# Nanobody Replacements Against Ribosomal RNA Small Subunit Methyltransferase G

The target was the bacterial ribosomal RNA small subunit methyltransferase G.

Target sequence: MSYLYTWSYIRERYPKLEMYLEELLKARKIFNLSGARNRDEFIKLIEESLAPLLIIKDWGDKNILDVGSGAGFPGIPLAIAEEDANFYLIDLSQKRCAFLNLVKSKLCLNNVDVFCGDIKDLKNNPQFIEAFDMVLSRAVSDMDYLKPMVFPLLKRGGSIVVFGKEGQGHFIKPGLVLLKEEKSL

Starting nanobody, numbered sequentially along the chain: QVQLVESGGGLVQAGGSLRLSCAASRRDSSIYNMAWFRQAPGKEREFVAKILLVIGTTTYGDSVKGRFTISRDKGKNTVYLQMDSLKPEDTAVYYCAAQASDSISYSPADFDYWGQGTQVTVSS

Backbone model:
Amino acid sequence: MSYLYTWSYIRERYPKLEMYLEELLKARKIFNLSGARNRDEFIKLIEESLAPLLIIKDWGDKNILDVGSGAGFPGIPLAIAEEDANFYLIDLSQKRCAFLNLVKSKLCLNNVDVFCGDIKDLKNNPQFIEAFDMVLSRAVSDMDYLKPMVFPLLKRGGSIVVFGKEGQGHFIKPGLVLLKEEKSL
Amino acid sequence: QVQLVESGGGLVQAGGSLRLSCAASRRDSSIYNMAWFRQAPGKEREFVAKILLVIGTTTYGDSVKGRFTISRDKGKNTVYLQMDSLKPEDTAVYYCAAQASDSISYSPADFDYWGQGTQVTVSS
Repeated sequence: MSYLYTWSYIRERYPKLEMYLEELLKARKIFNLSGARNRDEFIKLIEESLAPLLIIKDWGDKNILDVGSGAGFPGIPLAIAEEDANFYLIDLSQKRCAFLNLVKSKLCLNNVDVFCGDIKDLKNNPQFIEAFDMVLSRAVSDMDYLKPMVFPLLKRGGSIVVFGKEGQGHFIKPGLVLLKEEKSL
Repeated sequence: QVQLVESGGGLVQAGGSLRLSCAASRRDSSIYNMAWFRQAPGKEREFVAKILLVIGTTTYGDSVKGRFTISRDKGKNTVYLQMDSLKPEDTAVYYCAAQASDSISYSPADFDYWGQGTQVTVSS
């Protein structure tokens, strides 16, 4: 089965993705924000960021935490696609967080907040305890490592979704598998 | 510059309710968090409630927990404070405050913008 979220399909459906791609290309010249080096590699990252839409059907009113957002993958493409869901993007790098804030401002992404800091600081704030319906991460692909870090932040019945290359999980396409675990009620 | 404008203050009898509103100017999309503080005459400014504008989670000062509810109008830098079961000791000037960066602090020193305040008076 062909992967649905190809660039030709998603650029027409989600016009802000093209604005995001332009900001990525500008920033790559200045900051070296990610491993991606050219337009086609950024497009691939944008396409793959939308993969959770294939396995998760109800996004409205959900609070989503993106751990290690980096240049915004997967959080920014998903926030563009799911305007009614709320996205909280966390990264340790001041440079990457500055880029994320620029994207939020330029694209008027009112469903995005950025936290520049350590995930451990969120666990010390009652405002974030059991605050999220879903945790996403492309940067941290090891579920056993991620799970204890984020479990206190996750609502009961909430889920963790990580981007993997292979293994058990939801097969999306060659080189992309989504691993999903749920927090018990 | 961000400007915060409070409204809804007034005089109310003990046991009554009042709803405060605070709107931020729409010139600065960098507002992440909004909060209410209050100050009674001769006392230090006291934290009342805080809300994250995007994810909507809240926290409350111990003296108001269970009686006050902070809420926001998603997508508009506007917050509300619903005050129920009001007591004479809730009498104060109520200030709206905002954080321009995403901070987890409740300290007044960590809030970047402040309104002029609105008076709430609870009579016995």

Every structure and every binding outcome below is a computer model's prediction; nothing was measured.

## The CDR3 Tip and the CDR2 Face

For Ser103Pro, in the binder's CDR3 loop, the model expected binding to hold about level, and the template stayed as it was. Ser103 had no lasting contact with the target, and neither did Pro103. Three hydrogen bonds elsewhere disappeared: binder Tyr32 to target Asn101, Asp102 to Tyr88, and Tyr106 to Asn125. The contacts do not explain why such losses left the prediction unmoved.

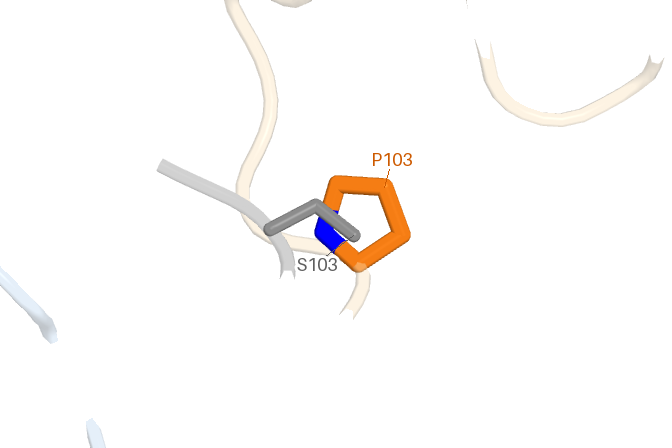
Close-up of Ser103Pro, with the old side chain in gray and the new one in orange; no target residue, which would be blue, is close enough to be drawn. The close-ups each come from a single predicted structure, whose polar contacts are dashed; the text follows the consensus of the predictions, so the two can differ.

Scoring of Leu52Glu + Ile55Val + Asp102Ser against the target placed the candidate far below the template, which was kept. In the template, CDR2 residue Leu52 lay against target Gln127 and Phe128, and Ile55 sat among Asn63, Phe128 and Phe132. In CDR3, Asp102 hydrogen-bonded to Tyr88 and touched Phe115. The model found no dependable placement for the new side chains. A charged glutamate probably suits the surface of Phe128 poorly, but this candidate alone could not divide the blame.

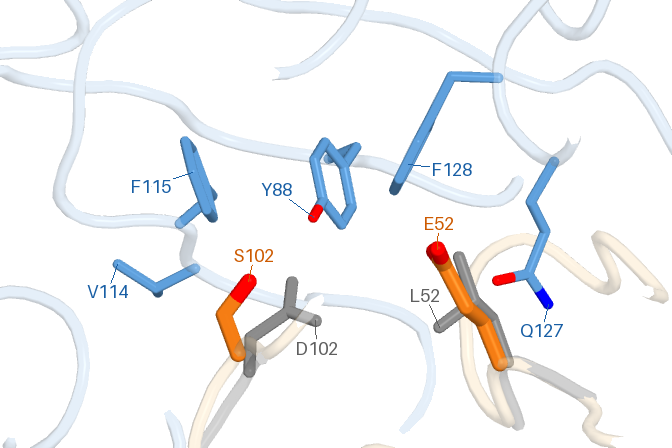
Close-up of Leu52Glu and Asp102Ser laid onto the earlier design's pose, with target residues Tyr88, Val114, Phe115, Gln127 and Phe128.

The predicted binding outcome for Tyr106Glu, with the template as the point of comparison, was a plain loss, and the replacement was dropped. Tyr106, in CDR3, had hydrogen-bonded to target Asn125. Glutamate is also polar, yet its modelled position was too uncertain to show a substitute bond. Losing the aromatic ring may have been the costly part.

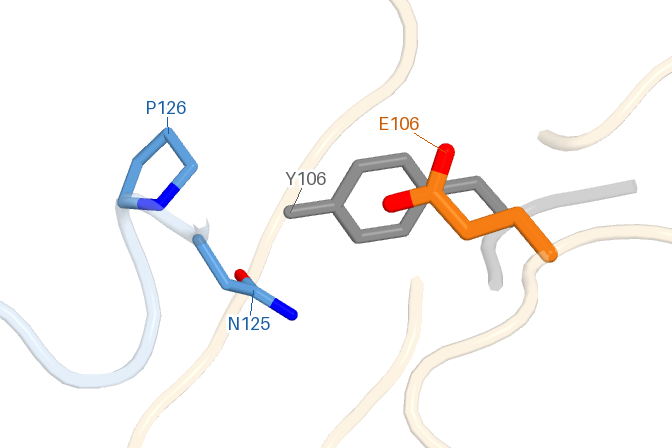
Close-up of Tyr106Glu beside target residues Asn125 and Pro126.

## The Ile55 Pocket and Its Neighbors

Summary for Ile55Val: a large predicted setback, so the template kept its isoleucine. Binder Ile55, in CDR2, touched target Asn63, Phe128 and Phe132, while its backbone hydrogen-bonded to Asn63. Valine is equally greasy but slightly smaller, and the model could not place it reliably. The likely inference is that this site is sensitive to even a small loss of bulk.

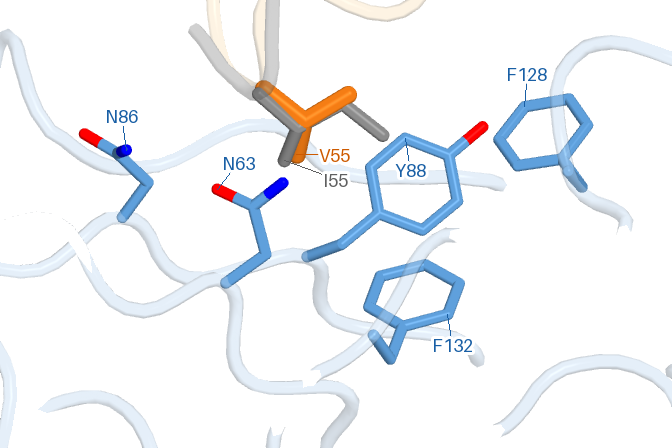
Close-up of Ile55Val laid onto the earlier design's pose, with target residues Asn63, Asn86, Tyr88, Phe128 and Phe132.

The Lys50Tyr + Thr57Val + Asp102Leu candidate was scored next, and the predicted verdict was detrimental, by a plain margin; none of the three was carried forward. In CDR2, Lys50 had only a slight contact with target Gln127. Thr57 held Gln127 through hydrogen bonds from both its backbone and its side chain, and also touched Ala131. Asp102, in CDR3, hydrogen-bonded to Tyr88. Valine and leucine have nonpolar side chains that cannot replace those side-chain bonds, a plausible reason for the loss, though the three effects were not separated.

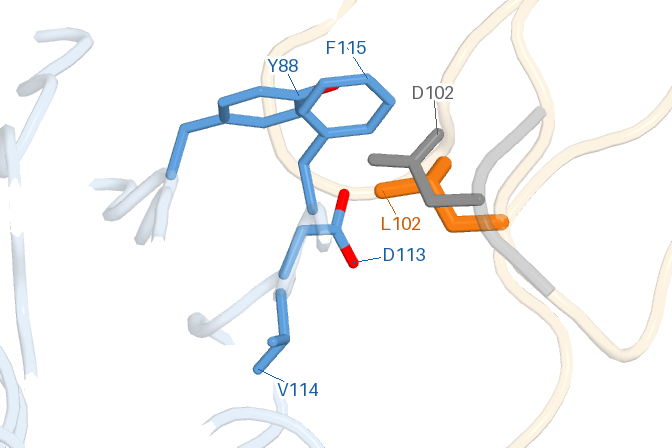
Close-up of Asp102Leu with target residues Tyr88, Asp113, Val114 and Phe115.

For Ile55Ser, the model expected binding to fall sharply, and the template was again retained. The same CDR2 side chain, previously set against target Asn63, Phe128 and Phe132, became small and polar, and no trustworthy position emerged for it. Serine probably offers too little greasy surface to the two phenylalanines.

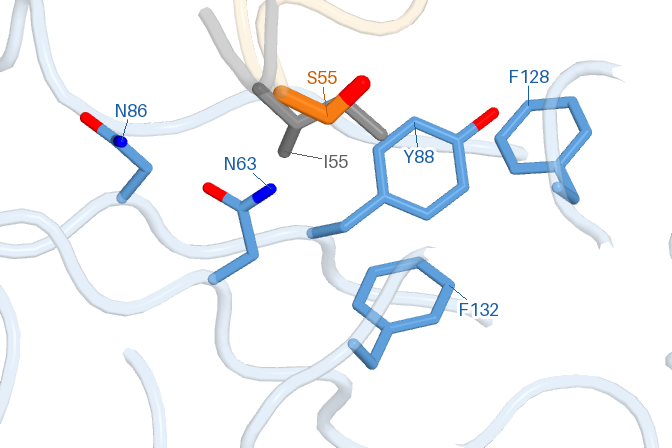
Close-up of Ile55Ser laid onto the earlier design's pose, with target residues Asn63, Asn86, Tyr88, Phe128 and Phe132.

## CDR3 Between Phe115 and Asn125

Scoring of Ser103Pro + Ile104Leu against the target placed the candidate plainly above the template, and both replacements were carried forward. In the new model, binder Pro103 touched target Phe115, which Ser103 had not reached. Ile104 had already rested against Asp121, Asn125 and Phe128; Leu104 kept those contacts, added Phe115, and gained a backbone hydrogen bond to Asn125. Ser103Pro alone had been level, so the gain appears to depend on Leu104, either by itself or in partnership with Pro103.

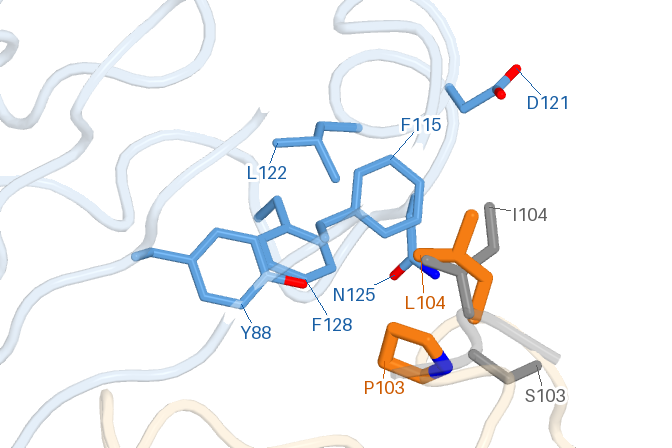
Close-up of Ser103Pro and Ile104Leu with target residues Tyr88, Phe115, Asp121, Leu122, Asn125 and Phe128.

The predicted binding outcome for Ile55Phe + Tyr106Asn, with the updated template as the point of comparison, was a large loss, and neither replacement was kept. Binder Ile55 now also touched target Tyr88, besides Asn63, Phe128 and Phe132, while Tyr106 still hydrogen-bonded to Asn125. Neither new side chain was placed with confidence. Phenylalanine may be too bulky for the Ile55 site, and asparagine lacks tyrosine's ring, but the pair leaves their shares unresolved.

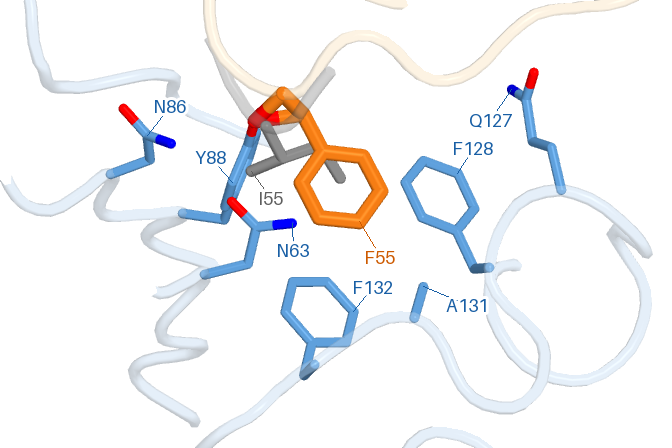
Close-up of Ile55Phe with target residues Asn63, Asn86, Tyr88, Gln127, Phe128, Ala131 and Phe132.

Summary for Ala100Pro: a plain predicted improvement, and the proline joined the template. Position 100 is in CDR3, but neither the binder's alanine nor its proline made a lasting contact with the target. The contacts therefore do not explain the gain. Proline is a rigid residue, so a steadier loop is one possibility.

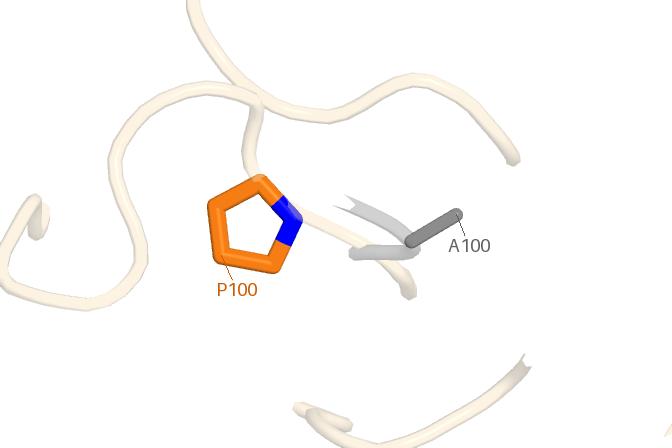
Close-up of Ala100Pro, with the old binder laid onto the new pose; no target residue is close enough to be drawn.

## Charges Around Asp61 and Asp113

The Asn33Asp + Gly56Arg + Asp110Ala candidate was scored, and the predicted verdict was beneficial, by a plain margin; all three replacements entered the template. None of the original residues had a lasting target contact. Arg56, in CDR2, formed a salt bridge with target Asp61, a natural pairing of opposite charges and the likeliest source of the gain. Asp33, in CDR1, came close to target Asp113, which has the same charge, while Ala110, in CDR3, touched nothing. Elsewhere, binder Tyr106 settled against Asn125, whereas Tyr32 lost its contacts with Lys104 and Asp113, and Thr57 lost one with Gln127. The three contributions were not isolated.

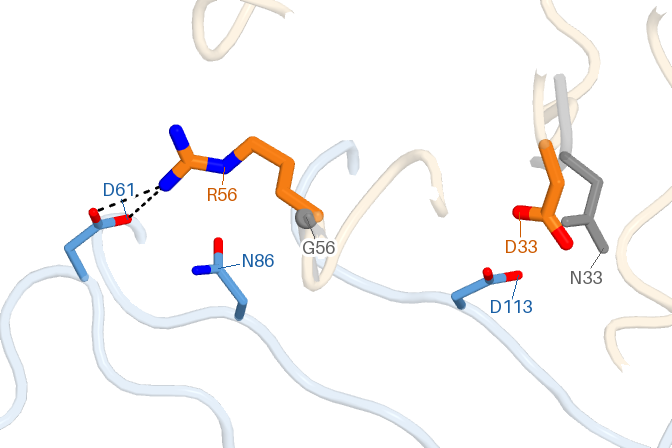
Close-up of Asn33Asp and Gly56Arg with target residues Asp61, Asn86 and Asp113.

For Gln99Asp, the model expected binding to fall sharply, so Gln99 remained in the template. This CDR3 position had no lasting target contact before or after the change. The only recorded difference was that binder Tyr106 no longer rested against target Asn125, which seems too little to account for so large a drop.

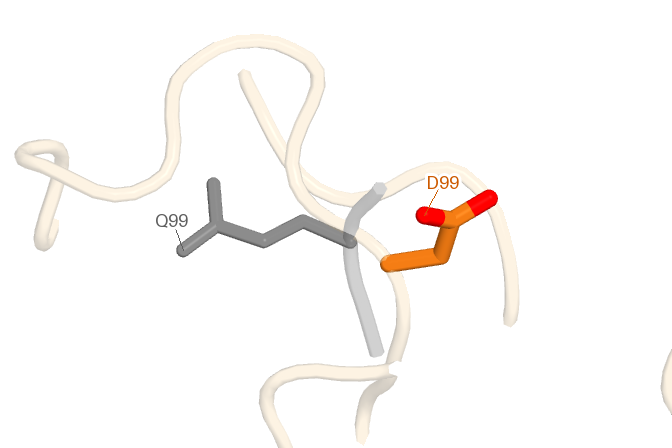
Close-up of Gln99Asp; no target residue is close enough to be drawn.

Scoring of Tyr106Arg against the target placed the candidate far below the template, and the tyrosine was retained. Tyr106 had both hydrogen-bonded to target Asn125 and rested against it. Arg106 kept no lasting contact, the modelled binder shifted on the target, and Leu104 lost its backbone hydrogen bond to Asn125. As with glutamate, a charged, nonaromatic side chain seems a poor stand-in for tyrosine.

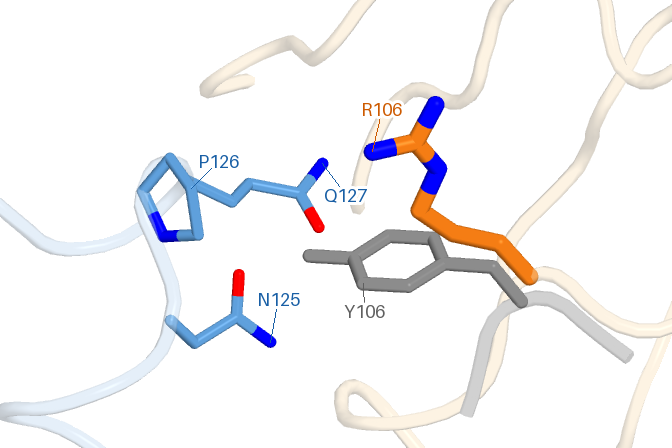
Close-up of Tyr106Arg with target residues Asn125, Pro126 and Gln127.

## CDR2 Residues at the Edge

The predicted binding outcome for Thr58Leu, with the template as the point of comparison, was a large loss, and the replacement was discarded. Binder Thr58, in CDR2, had only a marginal contact with target Gln127, and the position of Leu58 was unreliable. Such a small contact does not explain the size of the setback.

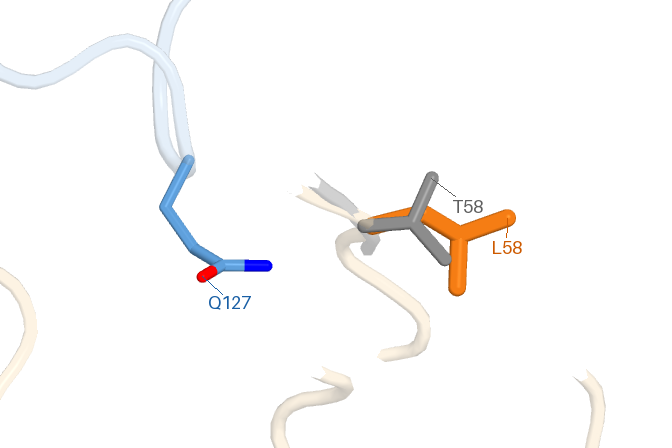
Close-up of Thr58Leu laid onto the earlier design's pose, with target residue Gln127.

Summary for Leu53Gly: a plain predicted improvement, and the glycine was carried forward. Neither Leu53 nor Gly53, in CDR2, made a lasting target contact. Nearby, binder framework residue Lys74 gave up a hydrogen bond to target Asn86 and came to rest against Asp61. Lysine and aspartate carry opposite charges, so that exchange may have helped, but it is thin evidence for the whole gain.

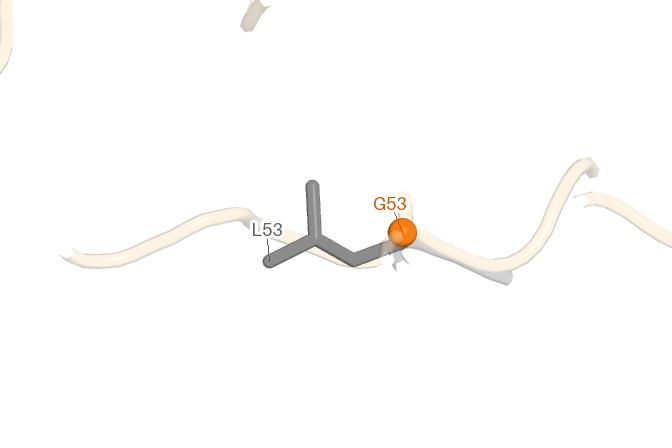
Close-up of Leu53Gly; no target residue is close enough to be drawn.

## CDR3 Revisited, with CDR1 and Thr57

The Asp33Leu + Leu104Arg candidate was scored, and the predicted verdict was strongly detrimental; the template was unchanged. Binder Asp33 had sat near the like-charged target Asp113. Leu104 had touched Phe115, Asp121 and Phe128 and made a backbone hydrogen bond to Asn125. Neither new residue was placed reliably. A charged arginine probably fits poorly between two phenylalanines, although the change at position 33 may have contributed.

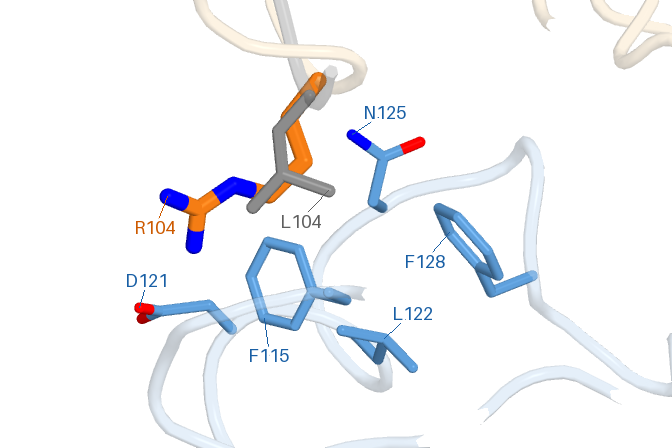
Close-up of Leu104Arg laid onto the earlier design's pose, with target residues Phe115, Asp121, Leu122, Asn125 and Phe128.

For Pro103Lys + Tyr106Phe, the model expected binding to hold about level, and neither replacement was adopted. Lys103 kept the contact with target Phe115 and added a salt bridge to Asp113 and a backbone hydrogen bond to Gln127. Phe106 lost tyrosine's hydrogen bond to Asn125 but rested against Pro126 and Gln127. In CDR2, the backbone hydrogen bonds of Lys50 and Thr57 to Gln127 were lost, Lys50 formed another bond to Gln127, and Thr59 moved from Gln127 to Pro126. These gains and losses may have offset one another.

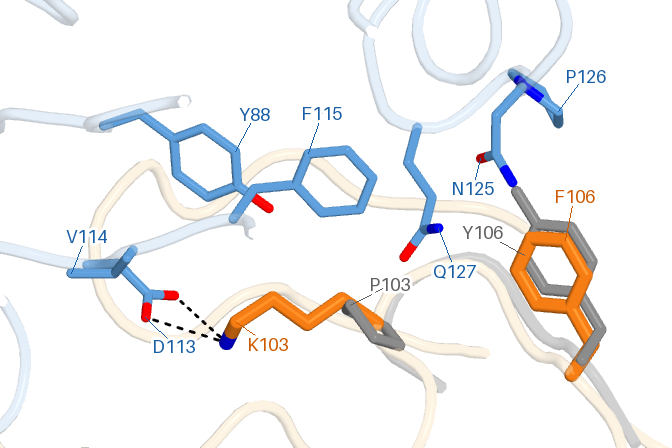
Close-up of Pro103Lys and Tyr106Phe with target residues Tyr88, Asp113, Val114, Phe115, Asn125, Pro126 and Gln127.

Scoring of Leu104Pro against the target placed the candidate far below the template, which kept Leu104. The leucine's contacts with target Phe115, Asp121 and Phe128, and its backbone hydrogen bond to Asn125, had no reliable replacement in the model. Proline is smaller and stiffer, and probably fills this greasy site less well.

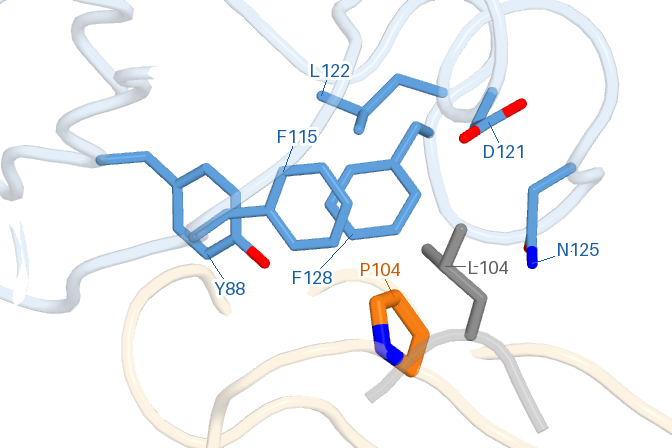
Close-up of Leu104Pro laid onto the earlier design's pose, with target residues Tyr88, Phe115, Asp121, Leu122, Asn125 and Phe128.

The predicted binding outcome for Asp33His + Thr57Asp, with the template as the point of comparison, was a large loss, and both were rejected. Binder Asp33 had lain near target Asp113, while Thr57 hydrogen-bonded to Gln127 through backbone and side chain and touched Ala131. Neither new residue had a dependable position. Aspartate's added charge may have disturbed the Thr57 site, but the paired change does not establish that.

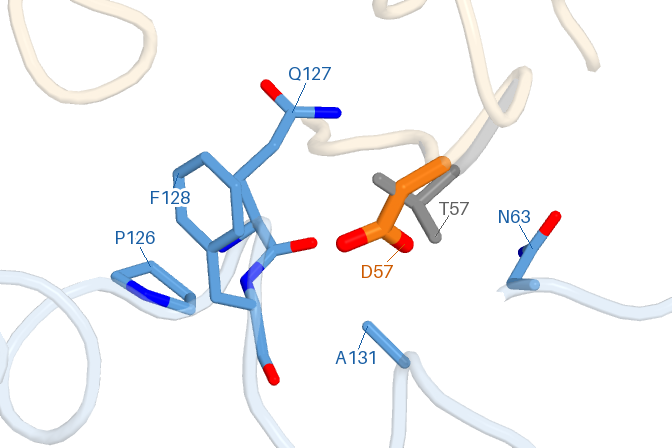
Close-up of Thr57Asp laid onto the earlier design's pose, with target residues Asn63, Pro126, Gln127, Phe128 and Ala131.

## The Final Design

The best design was the template carrying Asn33Asp, Leu53Gly, Gly56Arg, Ala100Pro, Ser103Pro, Ile104Leu and Asp110Ala. It was predicted to bind far better than the starting nanobody, with a confidently modelled interface.

Final nanobody sequence: QVQLVESGGGLVQAGGSLRLSCAASRRDSSIYDMAWFRQAPGKEREFVAKILGVIRTTTYGDSVKGRFTISRDKGKNTVYLQMDSLKPEDTAVYYCAAQPSDPLSYSPAAFDYWGQGTQVTVSS

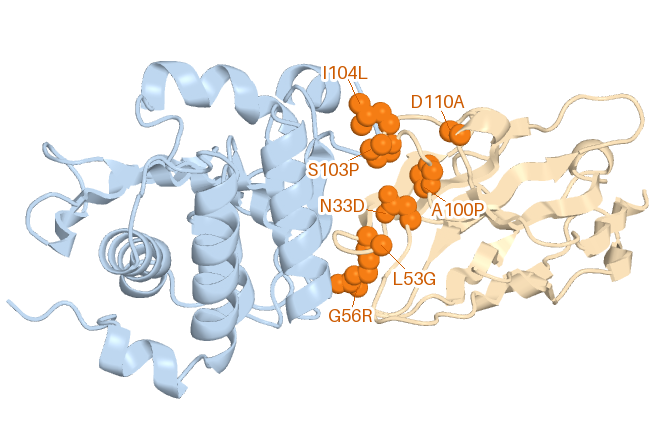
The whole final complex, with the target in pale blue, the binder in pale orange, and side chains that differ from the start shown as orange spheres.

## What This Target Wants from a Binder

The predictions favor a greasy, closely sized side chain at binder position 55, facing target Asn63, Tyr88, Phe128 and Phe132. Isoleucine served best: valine and serine each failed alone, and phenylalanine failed in a pair. Position 104 favors leucine against Phe115 and Phe128. Proline alone was strongly unfavorable there, and arginine fared badly in combination.

Position 106 favors an aromatic ring near Asn125. Glutamate and arginine were each unfavorable alone, while phenylalanine was tolerated alongside Lys103. Threonine at 57 appears useful for hydrogen bonding to Gln127, but its replacements were tested only in combinations. The same doubt applies to Leu52 and Asp102.

Near target Asp61, positive charge looks suitable, supplied by Arg56 and Lys74, though Arg56 was never isolated and Lys74 was never varied. Asp33 remains an open question beside Asp113. Pro100 and Gly53 were favored individually without direct contacts, whereas Gln99Asp and Thr58Leu were strongly disfavored. Residues with little or no contact therefore also deserve caution.